User: A phenylalanine lies among the strands of holo-[acyl-carrier-protein] synthase from Treponema, and my starting nanobody is modelled over its ring.

The target: MSSVLGIGCDIAGVERFRKWVSSPAMIARFFNSKEILYDSSASEQRLCEHYAVRFAAKEAFSKALGTGLSGFDLRDVYIVKDKNSRPFVAVQGRAREVLEKICGKNCSVHVSLSHEKEYAMAFVVIEG

The nanobody: QVQLVESGGALVQPGGSLRLSCAASGFGFILLMARWYRQAPGKEREWVATIIEISGRIAYEDSVKGRFTISRDDARNTVYLQMNSLKPEDTAVYYCAKLFFDRRTFQFFDSWGQGTQVTVSS

Predicted starting complex, target first:
Amino acid sequence: MSSVLGIGCDIAGVERFRKWVSSPAMIARFFNSKEILYDSSASEQRLCEHYAVRFAAKEAFSKALGTGLSGFDLRDVYIVKDKNSRPFVAVQGRAREVLEKICGKNCSVHVSLSHEKEYAMAFVVIEG
Amino acid sequence: QVQLVESGGALVQPGGSLRLSCAASGFGFILLMARWYRQAPGKEREWVATIIEISGRIAYEDSVKGRFTISRDDARNTVYLQMNSLKPEDTAVYYCAKLFFDRRTFQFFDSWGQGTQVTVSS
């Protein structure tokens, strides 16, 4: 029987990301290429929401794990969509090593993403 | 599943106050956050307020800041919306929604209440 090993959440202001989305270098520094939104028709608001909620997910993950953000590269924890457009957390590199050290190799990471107006929210549950 | 029951909607005069309640029934789920929405006649449902259960963080839509307060009573599995200085434009059906995590299936799900009518008119 699996159990919940940790829960984390974060709220991020969407407005915070307006300066970020105008800087490809800023985005590339903190976000994995697999989670970058390349849609040239996307509005600034949609871009800000996209990155705000993904940044909140990285924060939520670090809180669920109990480590804070300083233990790994933020690009090693990122959101991708499955074939049914459901989000899941991909964990690689040093972030994967830390996750396995704390939670074991068979743990699963679950995520919920949402936003309301200028607030992005993420919840992460680690089970093992 | 979880059932949510809103109550407290009424007819009040402008400047009045109401307290809405959202009680949950059902067990075996972790409550992650609660939200209030409202839907005025002929308009789309709009977000009003959120409280994050595990952190206590709260956010409000701009038009209700300073007038509305979201709060919780964990012992009664109830979330409240205190509405003060009510205006005619606050007239709407108010809905409660709660995000849960099911420990058995490891899935997130939202539950919604049936709504409670708030009418502000002279």

How should I read the comparisons between mutants?

Advisor: Every verdict on binding is computed from a predicted structure, so neither structures nor outcomes are measured. That phenylalanine is the target's F123, with numbering sequential along each chain rather than by an antibody scheme. Each mutant is made from, and compared with, the template, meaning the best design so far.

User: What does F108L do in the binder's CDR3?

Advisor: F108 rests against the target's H110, V111, S112 and V125. The mutant underperforms badly in silico. It has no reliable pose, so its contacts are unknown, but leucine probably cannot cover this patch as a broad ring does.

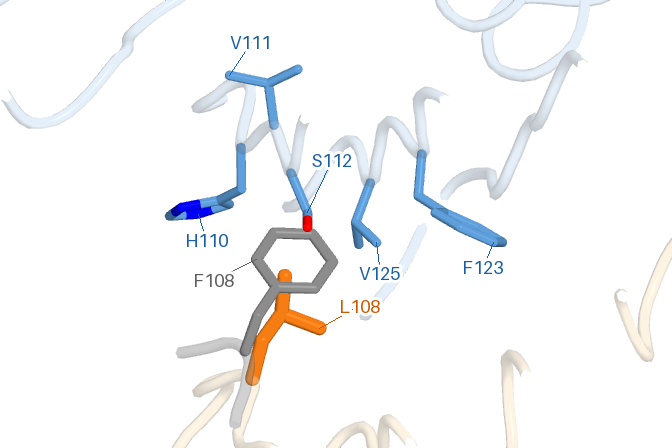
F108L overlaid on the template's pose, with the old side chain gray, the new one orange, and target residues H110, V111, S112, F123 and V125 blue. These views use one predicted model apiece and draw its polar contacts as dashes; the text goes by what most predictions agree on, which may be fewer bonds.

User: And L32I, in CDR1?

Advisor: L32 touches the target's F123. The substitution is expected to hurt greatly, and the nanobody can no longer be placed with confidence. Isoleucine is similarly hydrophobic but branches nearer the backbone, which suggests that shape matters here.

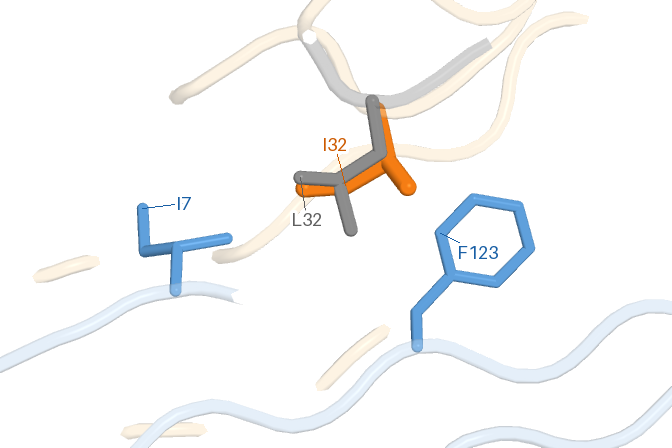
L32I beside target residues I7 and F123.

User: What about L32F/F101T?

Advisor: Besides L32 on the target's F123, this changes CDR3's F101, which lies against the target's H110 and V125. Binding is predicted to be far weaker, with no dependable pose. A ring may crowd position 32, or threonine may leave a gap at 101, but the pair cannot tell us which.

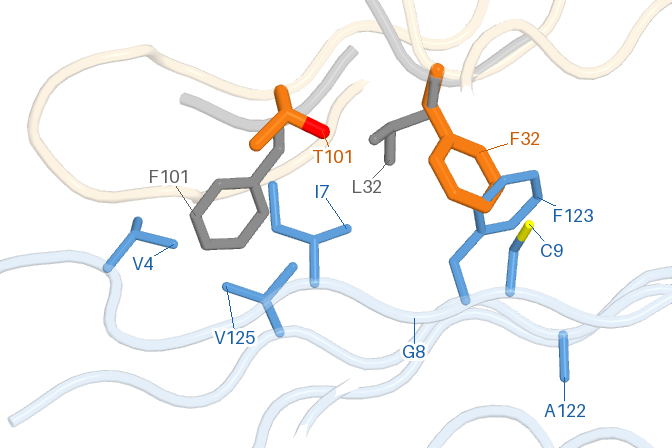
L32F/F101T overlaid on the template's pose, near target residues including V4, I7, C9, F123 and V125.

User: How does M33W fare?

Advisor: M33, in CDR1, also leans on the target's F123. This mutant falls far short of the template in silico and finds no convincing placement. Rigid, bulky tryptophan plausibly fails to fit where methionine can bend.

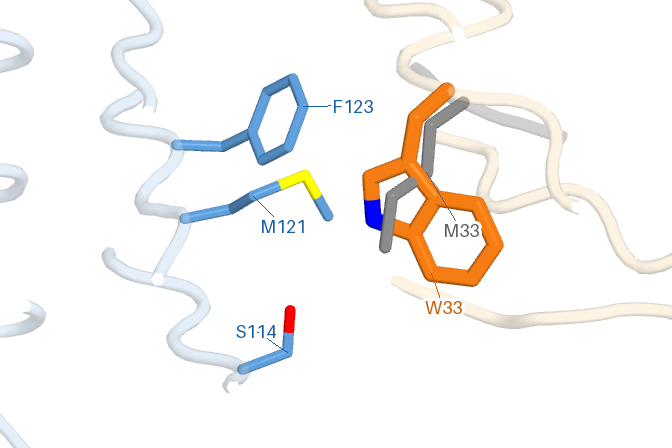
M33W with target residues S114, M121 and F123.

User: What happens with A59F/F108L?

Advisor: CDR2's A59 meets the target's Y119, while F108 covers the target patch around V111 and V125. The pair is predicted to bind much more weakly, and its pose is uncertain. F108L alone already does that, so all we learn about A59F is that it provides no rescue.

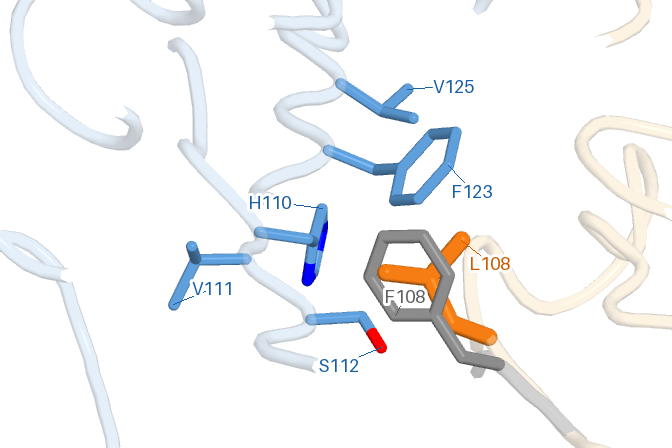
F108L among target residues H110, V111, S112, F123 and V125.

User: And I58A?

Advisor: I58 sits in CDR2 with no lasting target contact. The mutant outperforms the template in silico, so I58A is carried forward. Alanine makes no consistent contact either, but the binder's I54 now reaches the target's I7, and its R57 hydrogen-bonds to the backbone of the target's I11. A smaller side chain may let the loop settle closer.

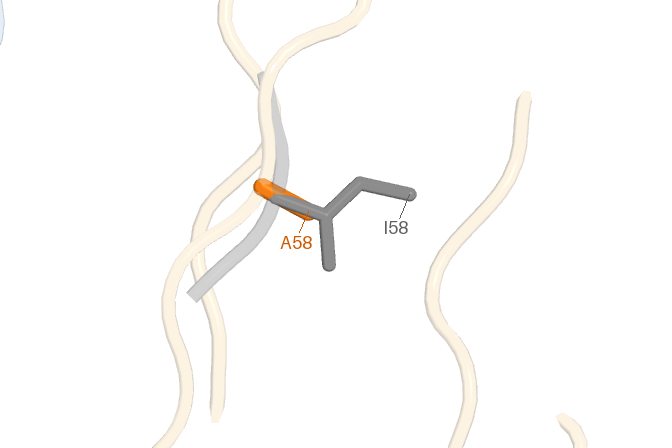
I58A, with no target residue near enough to draw.

User: What does R35L/T105V do?

Advisor: CDR1's R35 only grazes the target's E116, and CDR3's T105 has no regular partner on the target. Together the substitutions are expected to hurt severely, leaving no trustworthy pose. Such sparse contacts do not explain so large a loss, though removing a positive charge near a glutamate might contribute.

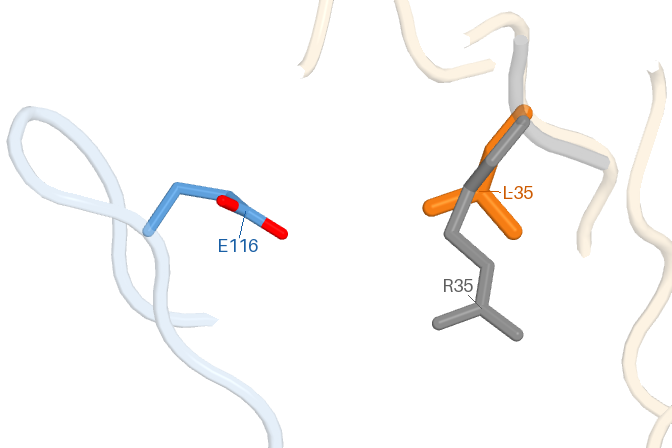
R35L near the target's E116.

User: How about M33D/L99M?

Advisor: M33 and CDR3's L99 both press on the target's F123. This mutant underperforms by a wide margin in silico and cannot be positioned reliably. Burying aspartate's charge against a nonpolar ring is a likely cost, although neither substitution is isolated here.

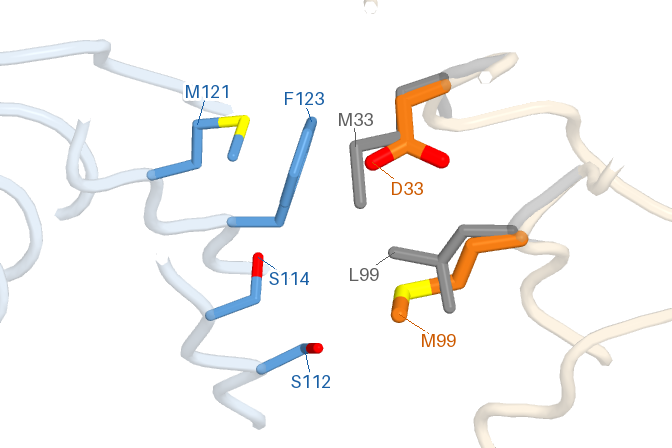
M33D/L99M overlaid on the template's pose, with target residues S112, S114, M121 and F123.

User: And R57K/L99M?

Advisor: In the template, CDR2's R57 forms a salt bridge with the target's D10, lies against I11 and hydrogen-bonds to its backbone, but also sits near the target's positive K63. L99 touches the target's F123. The mutant is predicted to bind more tightly, and both substitutions join I58A in the template.

K57 keeps only the packing against I11, while M99 spans the target's S112 and F123, and the binder's I54 adds the target's G8. Less repulsion from K63 and methionine's longer reach could each help, so neither gets sole credit.

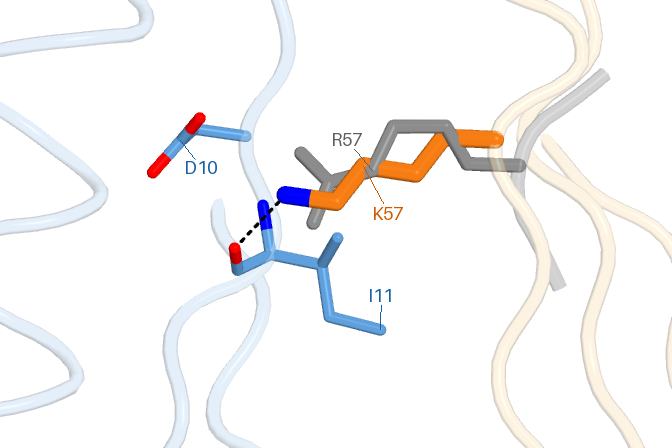
R57K beside target residues D10 and I11.

User: What comes of E53L/R104S?

Advisor: Neither E53 in CDR2 nor R104 in CDR3 holds a steady contact with the target. The pair is expected to hurt. The replacements do not engage the target either, and the binder's I54 loses the target's G8, hinting at a shift in CDR2.

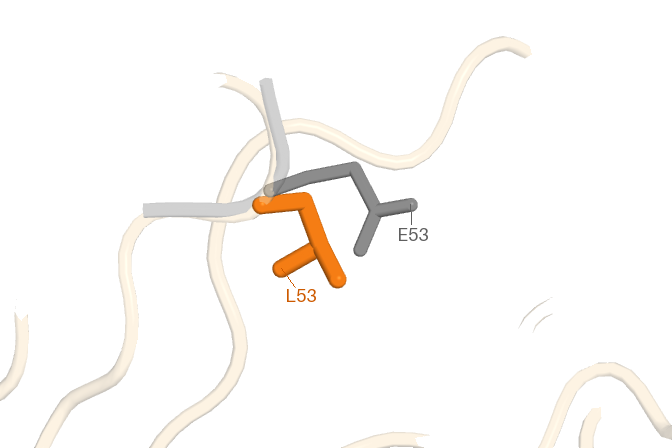
E53L, with no target residue within drawing range.

User: And E53L/G56N?

Advisor: Both are CDR2 residues without a persistent target partner. Predicted binding is far weaker. Again the new side chains gain no contact, and the binder's I54 slips off the target's G8. E53L is common to both mutants but never appears alone. Replacing glycine might also strain the loop, though the contacts leave the larger loss unexplained.

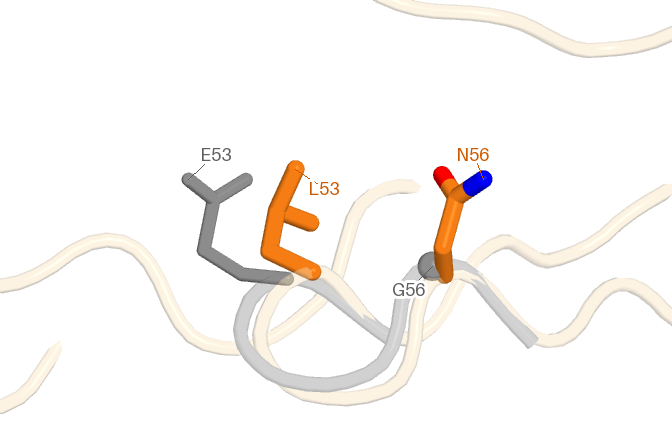
E53L/G56N, with no target residue close enough to show.

User: What about I54G?

Advisor: I54, in CDR2, lies along the target's I7, G8 and C9. The mutant outperforms the template in silico, and I54G is kept. Glycine gives up those contacts, while the binder's I52 gains one with the target's D10. Perhaps a more flexible loop seats its neighbors better. It also casts doubt on the lost G8 contact as the reason the E53L mutants suffer.

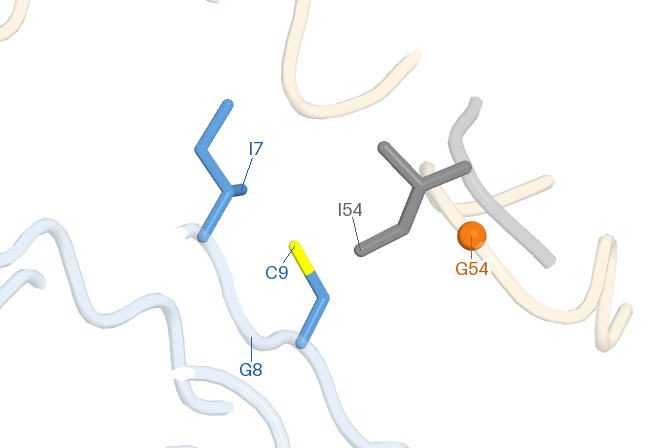
I54G alongside target residues I7, G8 and C9.

User: How does R35L/S55G compare?

Advisor: R35 still just brushes the target's E116, and CDR2's S55 makes no stable target contact. The mutant is predicted to bind more weakly. L35 also skims E116 and G55 finds no partner, so the contacts offer little explanation beyond the lost charge.

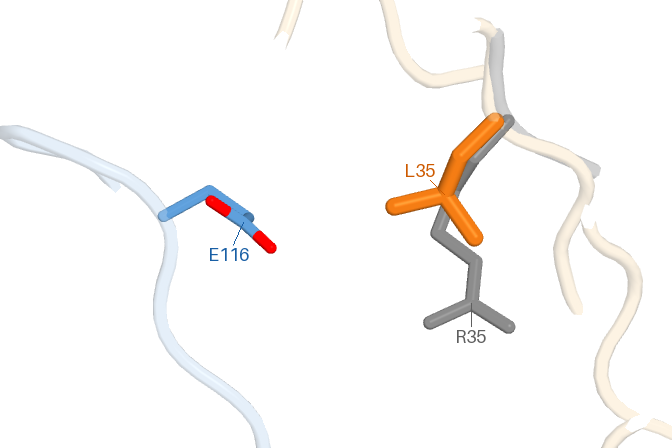
R35L next to the target's E116.

User: And R35L by itself?

Advisor: This isolates the arginine at the fringe of the target's E116. Replacing it is expected to hurt. Leucine keeps a marginal touch there, while the binder's M99 loses the target's S112. Every mutant containing R35L underperforms in silico, consistent with arginine supplying electrostatic attraction or supporting nearby side chains.

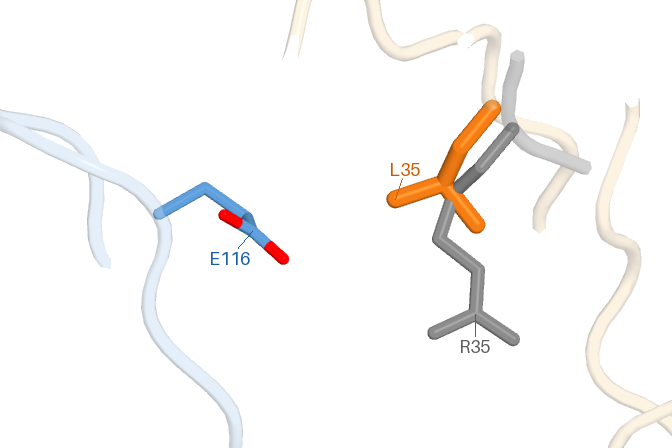
R35L with the target's E116.

User: What does M99G do?

Advisor: M99 lies across the target's S112 and F123. The mutant underperforms in silico. Glycine holds neither contact, probably leaving a hollow beside the ring that leucine or methionine can fill.

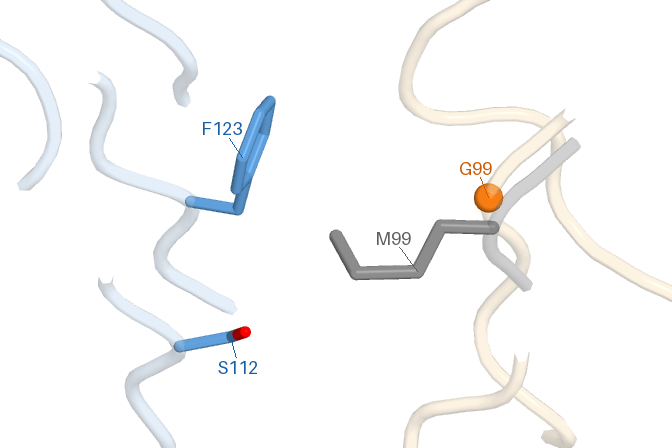
M99G near target residues S112 and F123.

User: Which design comes out best overall?

Advisor: The one carrying I54G/R57K/I58A/L99M, which has a confidently modelled interface and is predicted to bind far more tightly than the start.

Its sequence: QVQLVESGGALVQPGGSLRLSCAASGFGFILLMARWYRQAPGKEREWVATIIEGSGKAAYEDSVKGRFTISRDDARNTVYLQMNSLKPEDTAVYYCAKMFFDRRTFQFFDSWGQGTQVTVSS

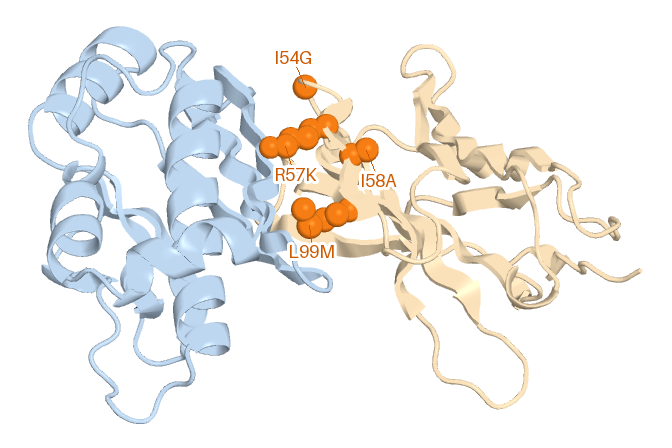
The whole final complex, with the target pale blue, the binder pale orange, and the side chains that differ from the start as orange spheres.

User: So what does this target want from a binder?

Advisor: The predictions favor well-fitted nonpolar side chains around the target's F123, supplied by the binder's L32, M33, I52 and M99. Beside them, the binder's aromatic F101, F106 and F108 gather around the target's H110, with F101 and F108 also covering V125.

Polar contacts complete the modelled interface. The binder's K57 hydrogen-bonds to the backbone of the target's I11 in the final design. From the framework, Y37 and K65 hydrogen-bond to the target's E116 and Y119 respectively, E61 forms a salt bridge with its K117, and W47 lies against that same patch, although no mutant tests these positions.

The predictions also favor keeping arginine at binder position 35 and using small residues at 54 and 58, even at the cost of some direct contact. They disfavor isoleucine at 32, tryptophan at 33, glycine at 99 and leucine at 35 or 108. Aspartate at 33 and leucine at 53 look risky too, though that evidence comes only from paired substitutions.